A binder for this site on the DUF5655 domain-containing protein from Bacteroidota faces a mixed chemical problem. Aromatic rings and methionines, which invite nonpolar packing, lie among charged side chains that are costly to bury without a partner.

Target sequence: MRTYHPRLSEAKTWDYIEKRYIANWQDVHERLVELIRHIKSSDYKDRLYGSTSMDKLVISIYNPIDYDKEVLHITFDTWTRKWNFKYFAMPFQKPQFVRTYDEEQGIEKFDNFIKMLKWQKITSL

Starting minibinder, the initial lead: MTLRELFRKMHRYFYRIYERRKKQGKNVEKDKRIAELYLEAANKVTDEDNKEEYSELEVDMFVMAFEDMTEDEQIAYLERLLQ

Backbone model:
């Protein structure tokens, strides 16, 4: 672990991420597949970049994903059937926002969370 | 997270993948091997090596790098780690 520490990680395509969840977790992570399909079918696909760490979805506005910059982590607990969203404004510090949501709220709360972060807004520059 | 905790978590993660793919009738020889190697690695972590705590992001960097490897590369990495 200590011997390898890249600060940049190439984002995966949303199609690759979807296929990975289906291949490894088809029977338990249908909610994450649903969220990824929502991203793929919207303007998010052109502004958000993703990767995974085990079954955690890692979302950034930067490509490559930069571990010196802000990042959003999304997990779904298949036992409790609840979403966990963690936003790290400062990498390597405690998350600035942590929210837990019910199973059926995933897409709505994802959209609200992205709006709260202002990640849907195109800024001139 | 300590190194022992990380290796145990990786063992559980790959063991779940092995079990699910086995139920799907897929070839799971490599999946099983990877899970077993992480368990062996967890058992070999010394108390001295286990003193350091790694942040959530440091763990993610390791995990993402490992998961970018092919299964053959993953097995080779783990086997080398255990030598």

Every structure and effect on binding here comes from computer modelling, so each is a plausible estimate rather than a measurement. All changes are made in the binder.

Binder R21, in helix 1, grazes target N24, and V63, in helix 3, packs against target S53 and M54. Is predicted binding worse or better with R21V and V63L?

Prediction: Far worse. The variant finds no reliable placement on the target. Leucine may crowd a snug spot, but neither change is tested alone.

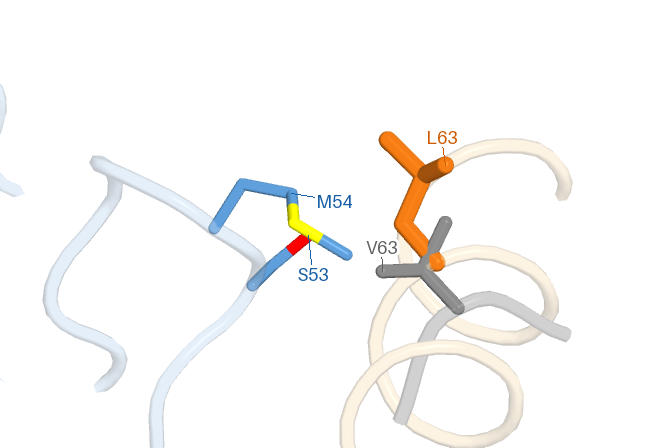
V63L beside target S53 and M54, with the old side chain gray, the new one orange and target residues blue. Here and below, any dashes link polar atoms that lie close in one sampled model; the text follows the consensus of the predictions, so the two can differ.

Binder E67, in helix 3, forms a salt bridge with target R20 and a hydrogen bond to the target's M54 backbone. Does E67D damage modelled binding?

Prediction: It does. Aspartate keeps the salt bridge but loses the backbone bond, probably because it is a carbon shorter. New contacts with target M1 and R2 do not compensate.

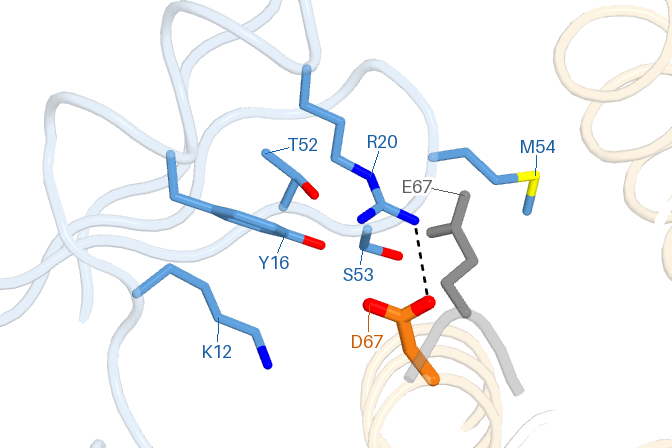
E67D near target R20, S53 and M54.

Binder K9, in helix 1, rests on target M54, while E67 links target R20 and M54. Are K9E and E67M together expected to hurt or help binding?

Prediction: They hurt. E9 hardly reaches M54, and M67 packs there without either of glutamate's polar links. Either loss could be responsible.

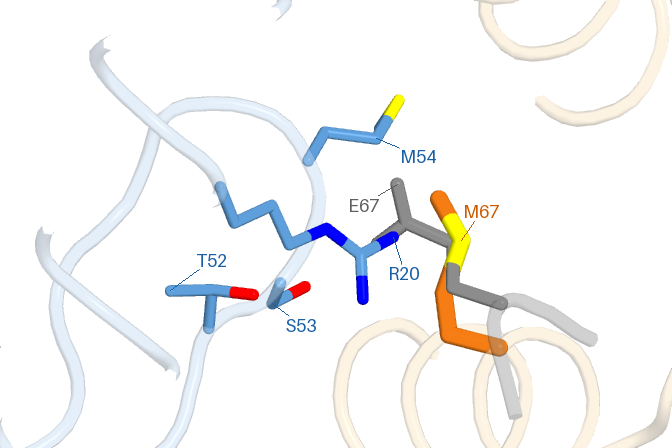
E67M near target R20 and M54.

Binder R20, in helix 1, lies against target W25 and V28 and pairs with target D27. Plainly put, does R20H help or harm predicted binding?

Prediction: Neither, really. Histidine instead bonds to the target's A23 backbone and packs on N24, which may offset the lost contacts. The current lead stays.

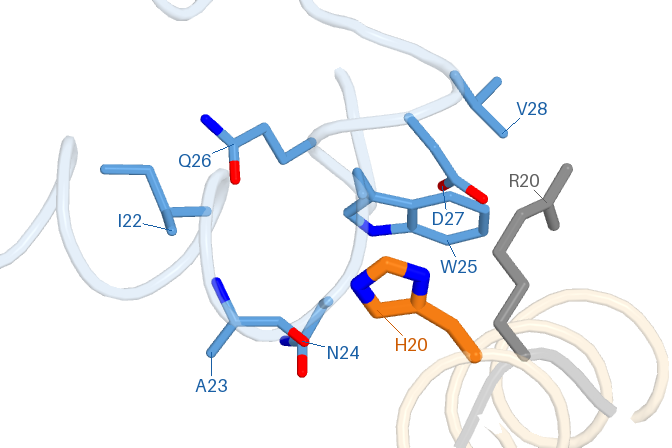
R20H among target A23, N24, W25, D27 and V28.

E67R reverses the charge of the binder glutamate that engages target R20 and M54. Is this variant expected to bind at least as well as the current lead?

Prediction: No, it falls far short, with no dependable bound arrangement. Repulsion from target R20 and nearby K12 is a likely cause.

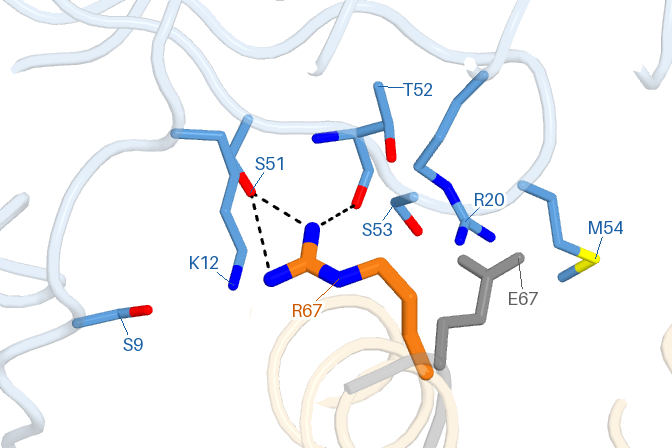
E67R near target K12, R20 and M54.

Binder Y13, in helix 1, hydrogen-bonds to target R20 and packs against target W25 and M54. Is modelled binding worse or better with Y13F?

Prediction: Neither; it is about the same, and the change is not kept. Phenylalanine loses the hydrogen bond but preserves the packing, suggesting that the ring matters more than the hydroxyl.

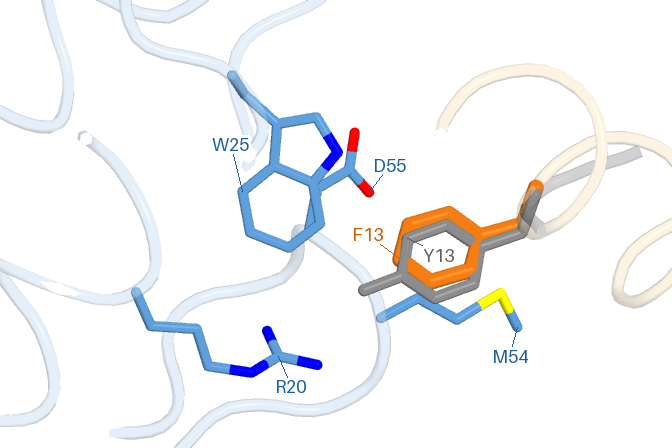
Y13F beside target R20, W25 and M54.

Binder I17, in helix 1, touches target N24. Assess whether I17L damages predicted binding.

Prediction: It doesn't; binding improves, and this variant becomes the current lead. Leucine reaches target W25 as well as N24, perhaps because it branches farther from the backbone. Binder Y13 also gains contact with target D55, and binder Q24 bonds to the target's A23 backbone.

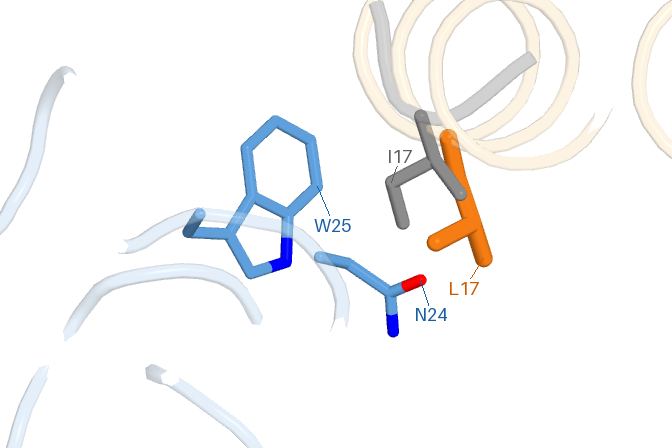
I17L beside target N24 and W25.

Binder L57, in helix 3, sits against target Y67, P91 and F92. Say whether L57I hurts or helps computed binding.

Prediction: It helps, and joins I17L in the current lead. Isoleucine touches the same residues, while binder D60 stops packing on target S53, so the contacts do not explain the gain.

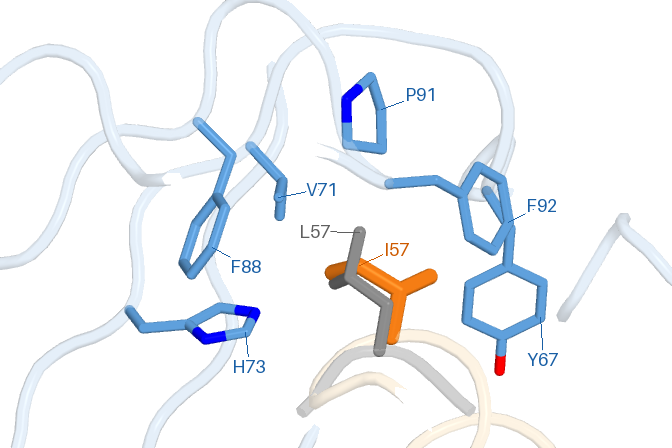
L57I against target Y67, P91 and F92.

Binder E67 still ties target R20 to the M54 backbone. Does E67Y help or harm predicted binding?

Prediction: It harms it. Tyrosine keeps a backbone bond and packs on target R20, S53 and M54, but cannot form the salt bridge. Binder Y13 also loses its bond to target R20. Extra packing seems a poor substitute for the charge.

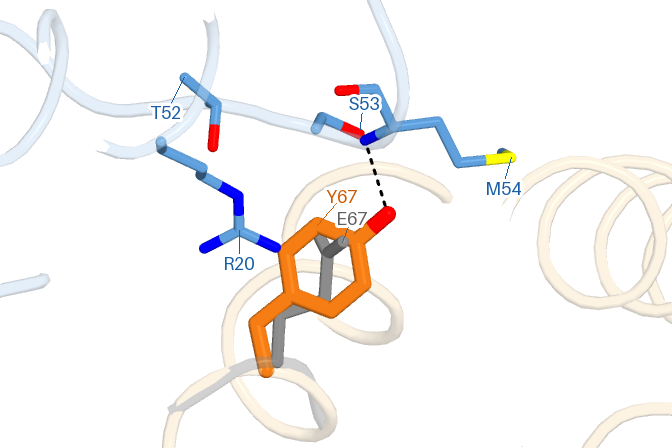
E67Y near target R20, S53 and M54.

E67D now shortens that same link to target R20 and M54 in the updated lead. Does the variant at least match the current lead in modelled binding?

Prediction: No, it falls short. Again the salt bridge survives and the backbone bond disappears, suggesting that this position needs reach as well as charge.

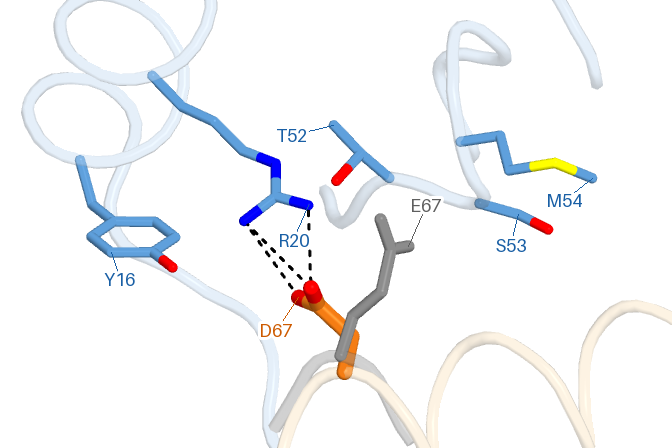
E67D beside target R20, T52 and M54.

Binder E56, in helix 3, pairs with target K56 and K86 and touches target F88. Is predicted binding worse or better with E56W?

Prediction: Worse. Tryptophan spreads over target Y67, V71, H73, F88 and P91 and bonds to the P91 backbone. However, the lysine pairings vanish, as does binder D60's bond to target H73, and those losses probably outweigh the packing.

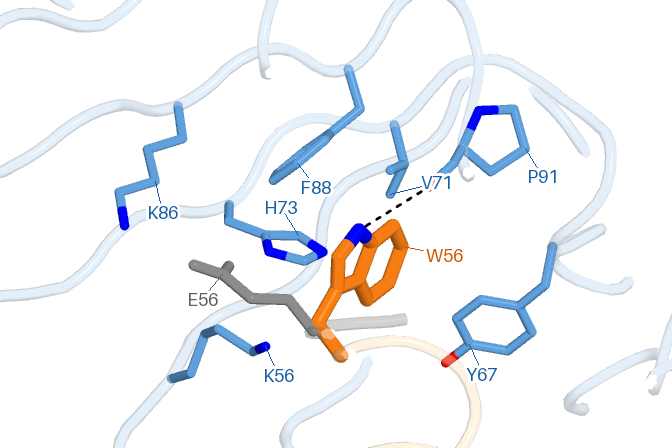
E56W among target K56, Y67, H73, K86, F88 and P91.

Binder Q24, in helix 1, bonds to the target's A23 backbone, while binder K26, in a loop, has no lasting contact. Do Q24Y and K26Y damage modelled binding?

Prediction: They don't; binding is roughly stable, and the current lead stays. Y24 trades the bond for packing on target Q26, and Y26 only brushes target A23 and Q26. This edge of the site appears tolerant.

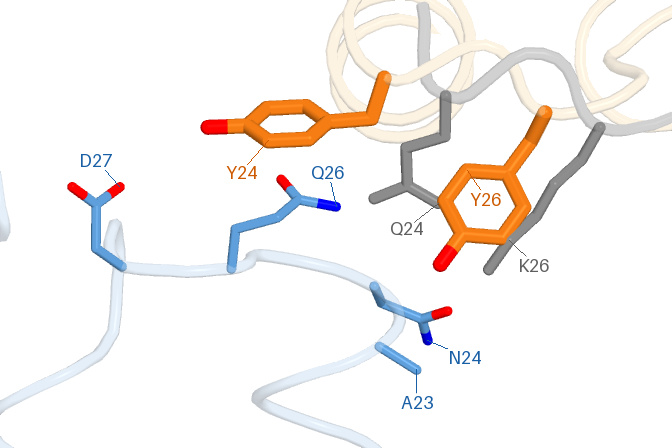
Q24Y and K26Y near target A23 and Q26.

In helix 1, binder R16 packs on target W25 and pairs with target D55, and binder L17 touches target N24 and W25. Do R16G and L17F hurt or help expected binding?

Prediction: They hurt badly. Glycine makes no lasting contact and phenylalanine keeps only N24, so both positions let go of W25. Glycine may also loosen the helix, though the two effects cannot be separated.

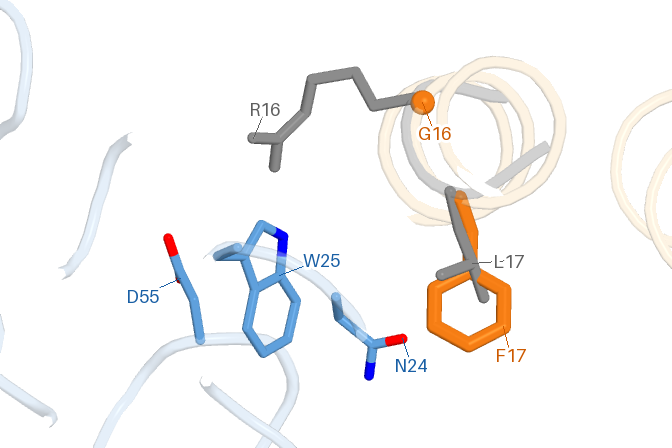
R16G and L17F near target N24, W25 and D55.

Binder Y13 bonds to target R20 and packs against target W25, M54 and D55. Say plainly whether Y13R helps or harms predicted binding.

Prediction: It harms it greatly. Arginine pairs with D55 and bonds to the M54 backbone, but leaves W25 and brings positive charge close to target R20. Binder R16 also loses its D55 pairing. Since phenylalanine was tolerated, lost ring packing and repulsion are plausible causes.

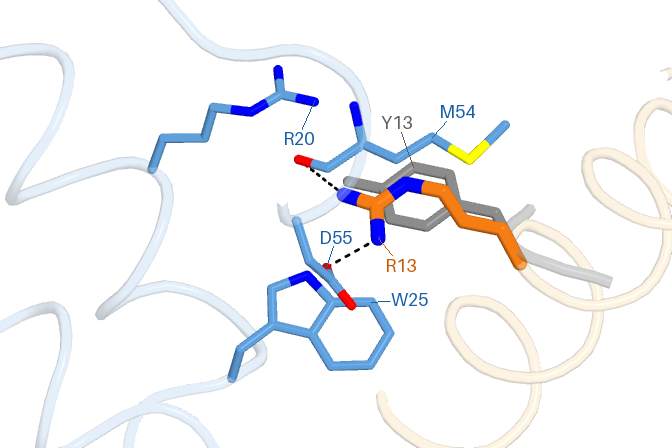
Y13R among target R20, W25, M54 and D55.

Binder Y38, in helix 2, has no persistent target contact, and binder E58, in helix 3, touches target F92. With Y38F and E58Y, is predicted binding at least as good as the current lead's?

Prediction: Yes, it is far better, and both changes are carried forward. Y58 packs on target H5 and hydrogen-bonds to it through its own backbone. Binder F7 gains target M1 and T3, and binder D49 bonds to the M1 backbone. A closer hold on the target's N-terminal stretch may explain the gain, although F38, still without a contact, could contribute indirectly.

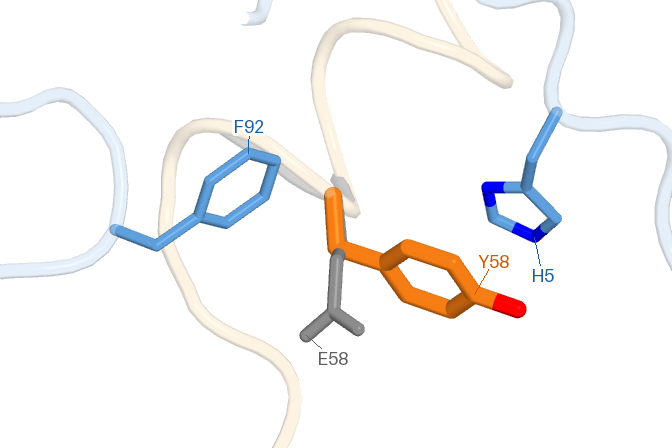
E58Y near target H5 and F92.

In helix 3, binder M61 contacts target H5, R7, Y67 and F92, and binder F62 touches target T3. Is modelled binding worse or better with M61I and F62L?

Prediction: Worse. Isoleucine retains only H5 and Y67, leucine makes no stable contact, and binder L3 and F7 release the target's N-terminus. Reduced reach at either position could be the cause.

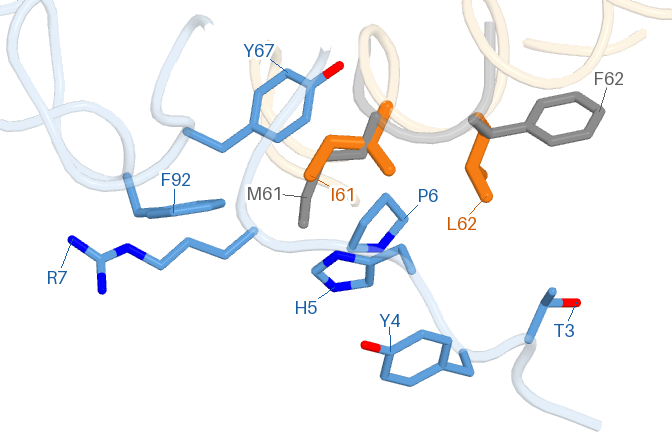
M61I and F62L near target T3, H5, R7, Y67 and F92.

Binder E56 now pairs with target K86 and rests on target F88. Assess whether E56Q damages predicted binding.

Prediction: It does, severely. Glutamine only skims target K56, H73 and F88, and binder L3 and F7 lose their N-terminal contacts with the target. Because glutamine is close to glutamate in size, the missing charge is the likely cause, consistent with E56W.

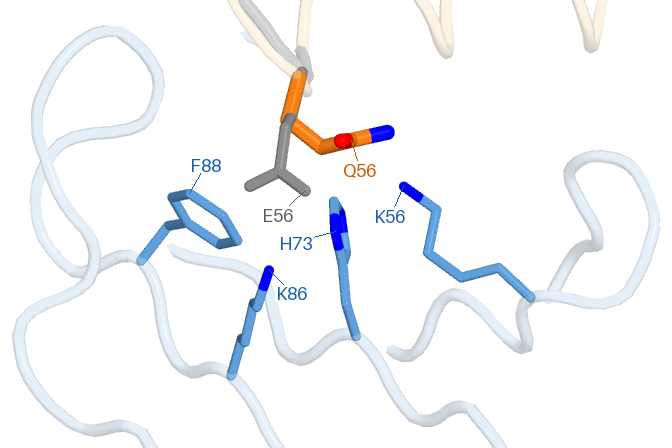
E56Q near target K56, H73, K86 and F88.

The best design overall carries I17L, Y38F, L57I and E58Y. It is predicted to bind far better than the start, with a confidently modelled interface.

Final sequence: MTLRELFRKMHRYFYRLYERRKKQGKNVEKDKRIAELFLEAANKVTDEDNKEEYSEIYVDMFVMAFEDMTEDEQIAYLERLLQ

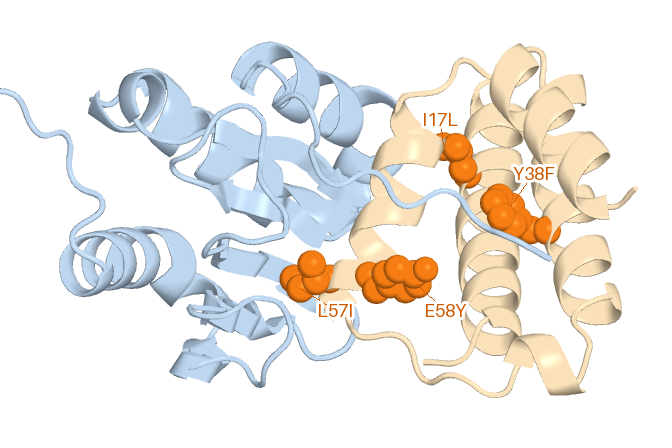
The final complex, with the target pale blue, the binder pale orange and side chains that differ from the start as orange spheres.

For this target, the predictions favor glutamates at binder positions 56 and 67 in helix 3, the former facing target K56 and K86, the latter reaching both target R20 and the M54 backbone. In helix 1, they favor an aromatic ring at 13 against target W25 and M54, and leucine at 17 against N24 and W25. Isoleucine suits binder position 57, beside target Y67, P91 and F92. Tyrosine at 58, against target H5, is favored together with F38. Binder R16, M61, F62 and V63 seem worth keeping, though each was changed only alongside another residue, while positions 20, 24 and 26 appear more forgiving.

The predictions argue against removing either glutamate's charge, even in return for more packing, against shortening position 67, and against placing a positive charge at 13 or 67, next to target R20.